Engineer: The target is the Fe-S protein assembly chaperone HscA from Alphaproteobacteria: MLAVSAEERTTGVAQRIEVKPSYGLSHDDMADMLYDSLEYAEADVTQRLLVEARVEARRNLLALEAALANDGSLLAAAERATLDAARSHLEAAVSGEDRDAINAAAEALEGLSKPFAERRMDRGIREALAGLSVGELESRVGE

The starting minibinder is: SKMEKKIKKIKKILLPYLIEEIAKDPSMFLFYFPDEDDPNYKKYYKAFLELFDERAEKLIIEYLKKQ

In silico complex, binder last:
Amino acid sequence: MLAVSAEERTTGVAQRIEVKPSYGLSHDDMADMLYDSLEYAEADVTQRLLVEARVEARRNLLALEAALANDGSLLAAAERATLDAARSHLEAAVSGEDRDAINAAAEALEGLSKPFAERRMDRGIREALAGLSVGELESRVGE
Amino acid sequence: SKMEKKIKKIKKILLPYLIEEIAKDPSMFLFYFPDEDDPNYKKYYKAFLELFDERAEKLIIEYLKKQ
């Protein structure tokens, strides 16, 4: 961590002469300080990744909730029950401290929601094709 | 082939239309379209394109056969 140029704590002397010693610090003390700094940095990264996973999960839960409110009729009752169970599992994981559990639950939900996503995309494509046939493709014949 | 060229042309026409419809209703779960300055913009755009590509060809073929 510190270079060989450790600074002397007497402020008046520091103005004129810079002294580079490890006064009062043993090799064991420096090793302890280094380990503490590494441990703190690792904990900070771990917490940031956990917070990011929670934010992403909550956004996905909110988006799915809105999609179900608008388009729930696209799902059979069994499919809806499966999605609701996966949503609840992810909500429980978000309340915990295990980033890997959040990511696993989110991936499971994404996979289970794919037929829903496909049906919504198919509807959009069919609507777009119908709109184009009225306005842009009437000149096409016999192909 | 001729059919492949028609499908590709129709996909190019459809894609801007669908993007415009998604932008009008950003509450759609799987068609959510973040602003370009969102750090995840490319991720969501790629996912949208992949889903569109998976679904579009079949539906375009059905459309063309109804002549």

All structures and effects here are model predictions, untested by experiment.

What happens with binder replacements L to I at position 14, M to K at 28 and N to I at 40?

Analyst: They are predicted to be neutral. In helix 1, I14 keeps leucine's contacts with target A128 and L129. In the loop, K28 forms a salt bridge with target E127 and I40 meets target E56, but binder Y44 loses its hydrogen bond to E56.

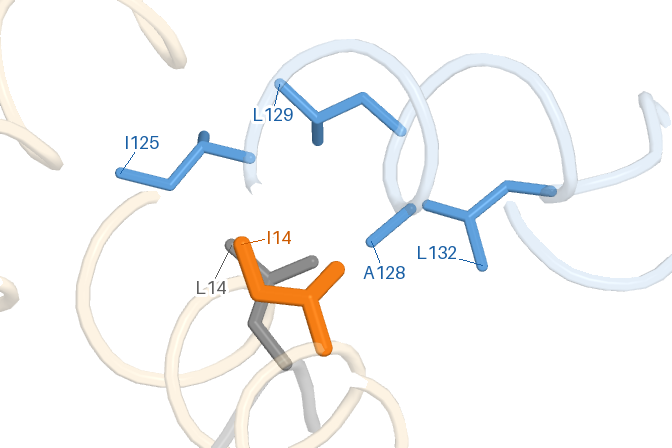
L to I at 14 near target A128 and L129, with the old side chain gray, the new orange and target residues blue. Here and below, any dashes link polar atoms that lie close in one sampled model; a bond that most other predictions lack is treated as absent in the text.

Engineer: And M to L at 3, L to I at 14 and P to K at 16, all in helix 1?

Analyst: Again neutral in the calculation, although the binder shifts. Positions 3 and 16 make no lasting target contact, and I14 still fills leucine's role.

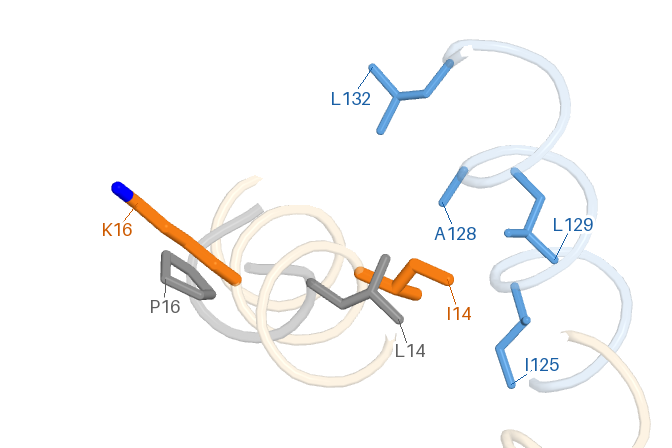
L to I at 14 and P to K at 16, with target A128 and L129.

Engineer: What about L to Q at 18, Y to W at 44 and L to W at 59?

Analyst: The calculation strongly disfavors this mutant and cannot place it reliably. Originally, L18 in helix 1 lay against target G124, while in helix 2, Y44 hydrogen-bonded to target E56 and L59 nestled against target D122, I125 and R126. Polar glutamine or bulky tryptophans may fit poorly.

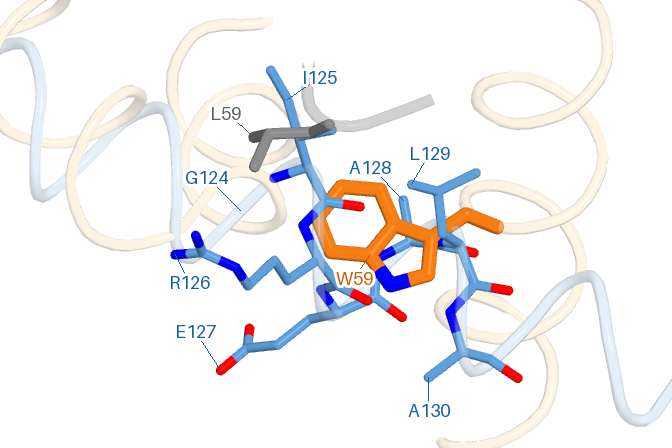
L to W at 59, overlaid on the earlier pose, near target I125 and R126.

Engineer: F to W at 31, L to Y at 59 and Q to K at 67?

Analyst: These are predicted to be very harmful. The binder moves, loop position 31 leaves target R120 and M121, and position 59 disengages too. The larger rings may not fit. Terminal position 67 has no lasting contact either way.

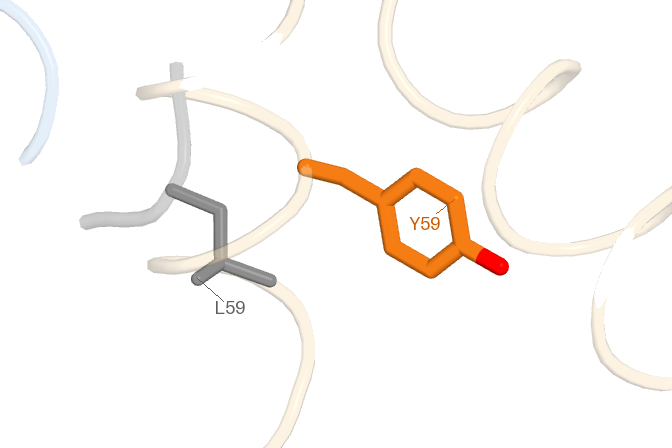
L to Y at 59, with the old binder overlaid on the new pose and no target residue near enough to draw.

Engineer: Within helix 2, F to N at 48, R to Y at 55 and L to Y at 59?

Analyst: Predicted binding is far weaker, with no trustworthy placement. F48 and R55 both lay against target M121, and R55 paired with target D122. Losing a hydrophobic ring and a positive charge plausibly adds to any crowding at 59.

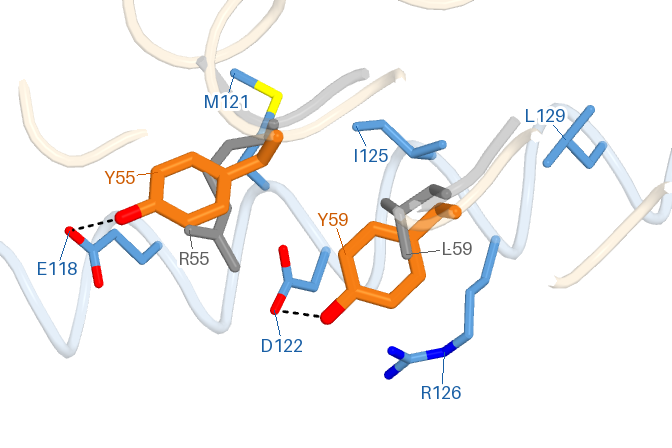
R to Y at 55 and L to Y at 59, near target M121, D122 and I125.

Engineer: Suppose F to L at 48, F to V at 52 and Y to M at 63?

Analyst: That is predicted to destabilize the complex greatly. The binder shifts: L48 only grazes target M121, V52 loses target I125, and M63 keeps target L137 but loses L129. Hydrophobicity alone seems insufficient, as these helix 2 positions may also need reach.

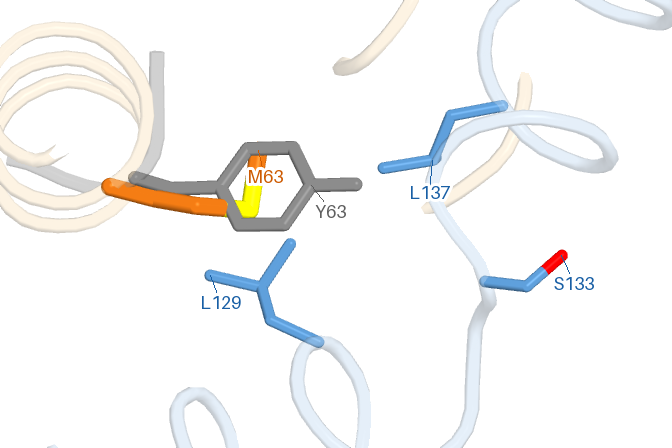
Y to M at 63, beside target L129, S133 and L137.

Engineer: K to R at 6, F to Y at 31 and E to D at 62?

Analyst: They are predicted to be harmless. Positions 6 and 62 have marginal contacts at most. Y31 gives up target R120 and M121, suggesting that F31's contacts are dispensable.

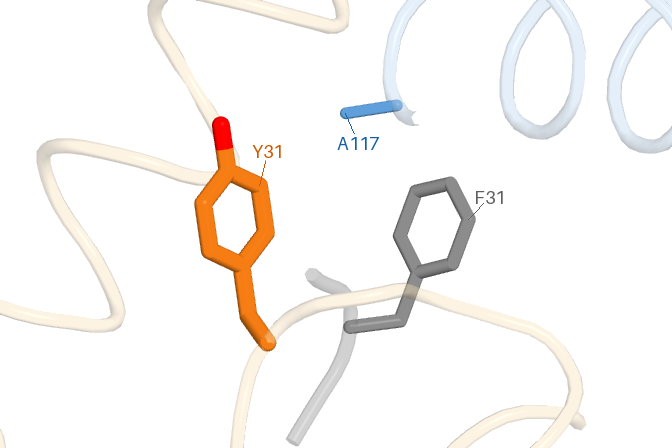
F to Y at 31 near target A117, with the old binder overlaid on the new pose.

Engineer: How about L to A at 14, F to M at 31 and F to P at 52?

Analyst: The predicted effect is severely deleterious, leaving the placement uncertain. Alanine offers target A128 and L129 less surface, while proline removes the ring against target M121 and I125 and may distort helix 2. Methionine's share is unclear.

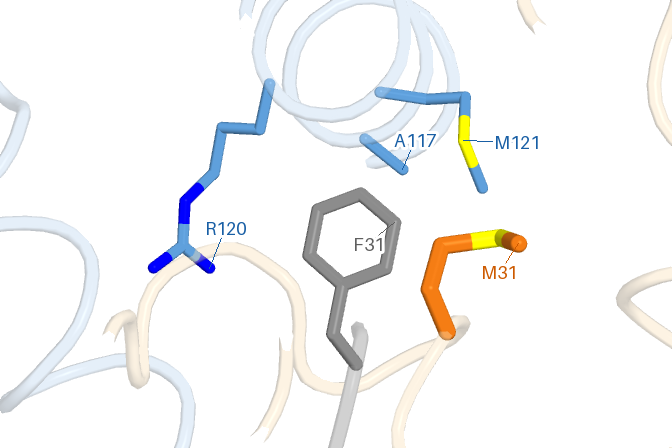
F to M at 31, overlaid on the earlier pose, near target R120 and M121.

Engineer: L to Q at 18, Y to M at 44 and A to G at 56?

Analyst: This mutant is also heavily disfavored, with no dependable predicted arrangement. Methionine cannot reproduce tyrosine's hydrogen bond to target E56, and glycine, replacing an alanine that skimmed target I125, may loosen helix 2. Q18 recurs in a poor mutant, but never alone.

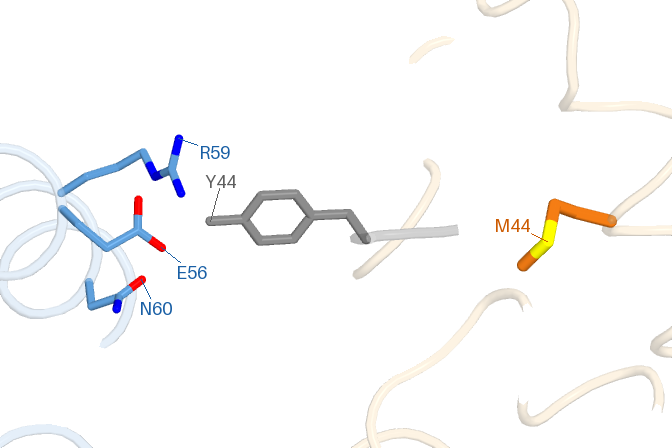
Y to M at 44, overlaid on the earlier pose, near target E56 and N60.

Engineer: M to K at 28, Y to P at 32 and A to K at 47?

Analyst: This mutant is predicted to bind more tightly and becomes the incumbent. Previously unengaged positions join in: loop P32 rests against target R59 and N60, and K47 in helix 2 forms a salt bridge with target E110. K28 hydrogen-bonds through its backbone to target R120, which methionine leaned against. No replacement can claim sole credit.

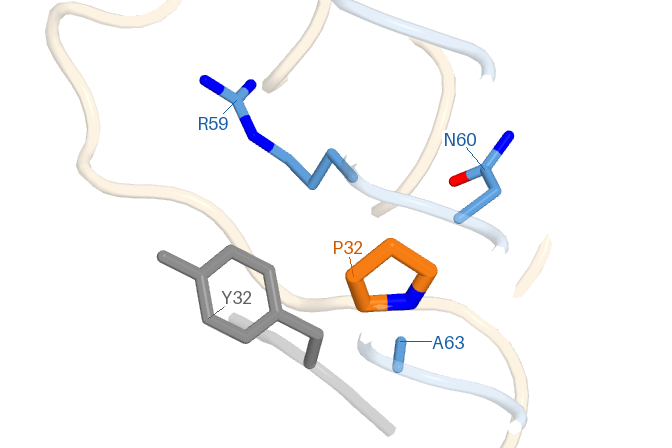
Y to P at 32, beside target R59, N60 and A63.

Engineer: From there, K to Y at 28, P to Y at 34 and Y to K at 63?

Analyst: The predicted effect is neutral, so the incumbent stays. Y28 keeps the backbone bond to target R120, and loop position 34 loses only a glancing contact. K63 still reaches target L129, L137 and the L132 backbone, so a long side chain with a hydrogen-bond donor can apparently stand in for tyrosine.

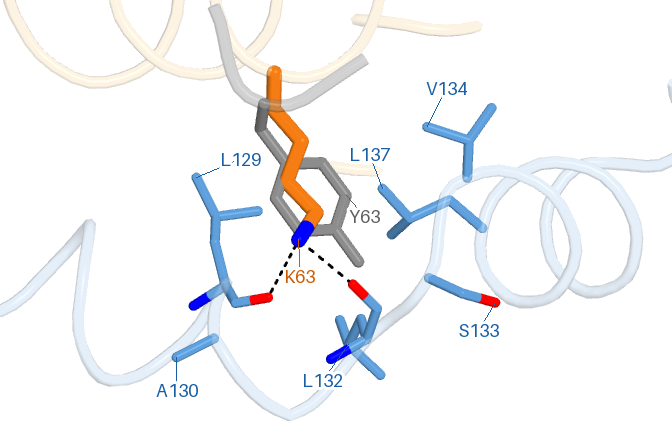
Y to K at 63, near target L129, L132 and L137.

Engineer: L to M at 30, D to K at 38 and L to F at 51?

Analyst: The calculation strongly disfavors them. In the loop, M30 loses leucine's contacts with target L64, S113, F116 and A117, and charge reversal at 38 removes a salt bridge to target R59. F51 in helix 2 retains target A117, E118 and M121, so the loop is the likelier cause.

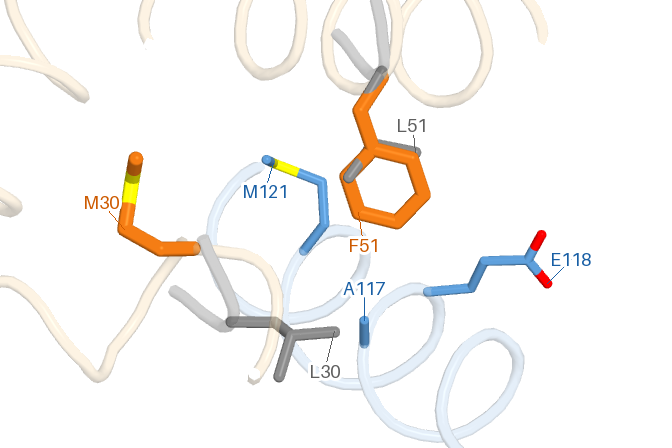
L to M at 30 and L to F at 51 near target A117 and M121, with the old binder overlaid on the new pose.

Engineer: F to V at 48, E to L at 54 and Y to W at 63?

Analyst: These are predicted to be harmful. V48 hardly reaches target M121. L54, also in helix 2, removes a like-charge pairing with target E118 but sacrifices the salt bridge to target K114. W63 keeps its hydrophobic contacts without bonding to the target L132 backbone.

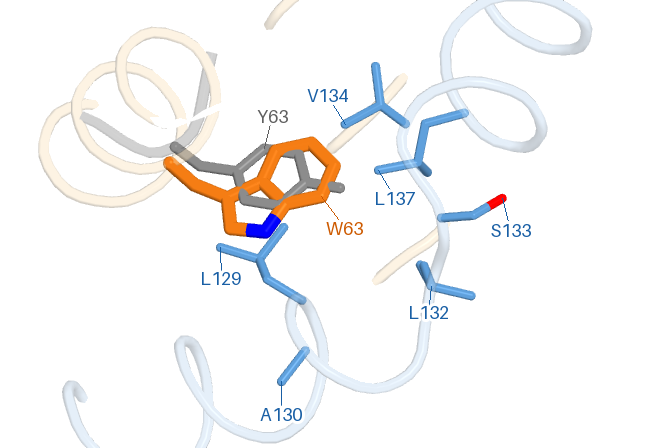
Y to W at 63, near target L129, L132 and L137.

Engineer: R to K at 55, L to A at 59 and Y to E at 63?

Analyst: Binding is expected to be much weaker. K55 stays positive yet loses the salt bridge to target D122, A59 no longer reaches target I125, and E63 loses target L137 and L132. Helix 2's grip seems to thin along this stretch.

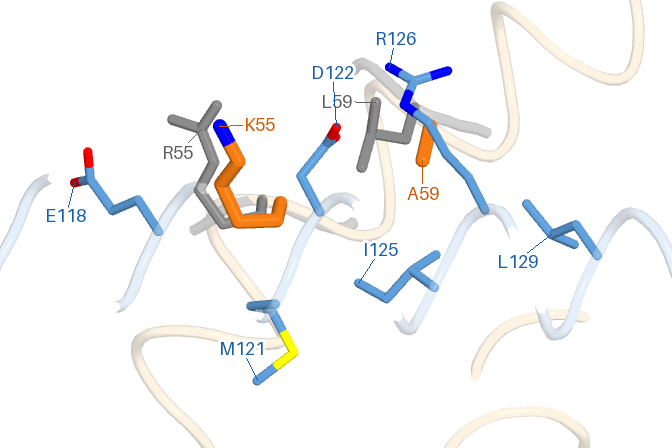
R to K at 55 and L to A at 59, near target D122, I125 and R126.

Engineer: D to N at 38, F to I at 48 and R to H at 55?

Analyst: They are predicted to destabilize the complex sharply. Uncharged N38 forfeits the salt bridge to target R59, and I48 only brushes target M121. H55 hydrogen-bonds to target D122 but lacks arginine's salt bridge and its reach across E118 and M121.

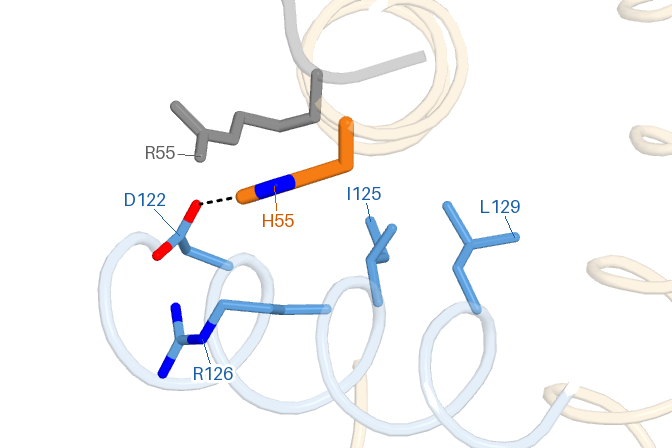
R to H at 55 near target D122, with the old binder overlaid on the new pose.

Engineer: M to L at 3, L to I at 14 and L to N at 30?

Analyst: This mutant is predicted to be beneficial and becomes the incumbent. N30 gives up much of leucine's hydrophobic contact, but keeps target A117 and hydrogen-bonds to target R120. Binder N40 also gains a hydrogen bond to target E56. L3 and I14 behave like their predecessors and appeared in a neutral mutant, which points to N30 without isolating it.

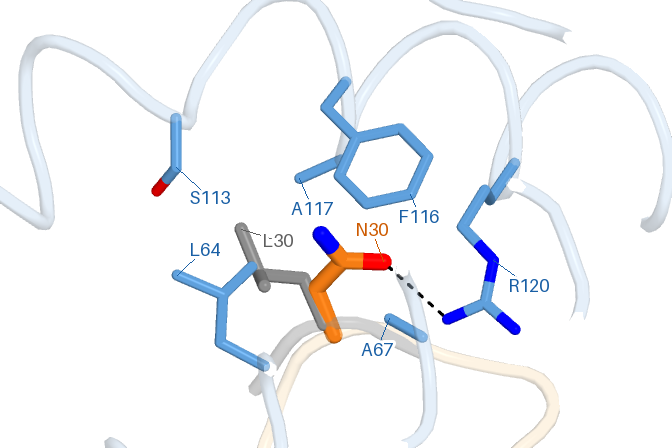
L to N at 30, near target F116, A117 and R120.

Engineer: Which design comes out best, and what does this target want?

Analyst: That incumbent, predicted to bind far more tightly than the start through a confidently modelled interface. It carries L3, I14, K28, N30, P32 and K47: SKLEKKIKKIKKIILPYLIEEIAKDPSKFNFPFPDEDDPNYKKYYKKFLELFDERAEKLIIEYLKKQ

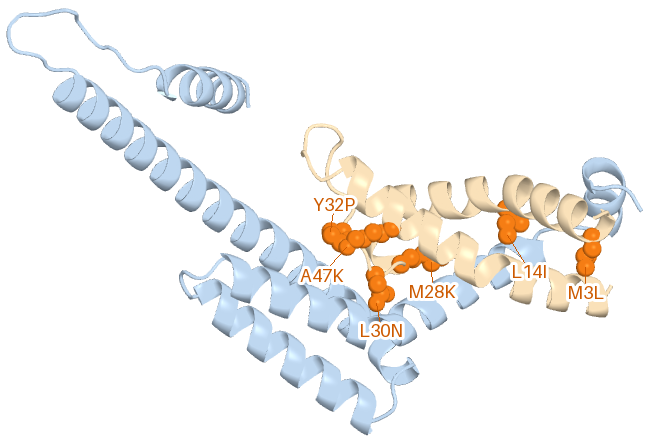
The final complex, with the target pale blue, the binder pale orange and side chains differing from the start as orange spheres.

Analyst: The predictions favor hydrophobic cover for target M121, I125, A128 and L129, supplied by binder F48, L51, F52, L59 and leucine or isoleucine at 14, with L18 against target G124. Position 63 suits a long hydrogen-bond donor, tyrosine or lysine.

Around that core they favor complementary charges: binder R55 with target D122, D38 with R59, K47 with E110 and E54 with K114. In the binder loop, they favor N30 bonding to target R120 and compact P32 beside target R59 and N60.

They disfavor mutants that shrink 48 or 52, put a large ring or alanine at 59, replace R55, remove the negative charge at 38, introduce glutamine at 18, or risk distorting helix 2 with proline or glycine. Because replacements came in groups, these individual preferences remain inferences.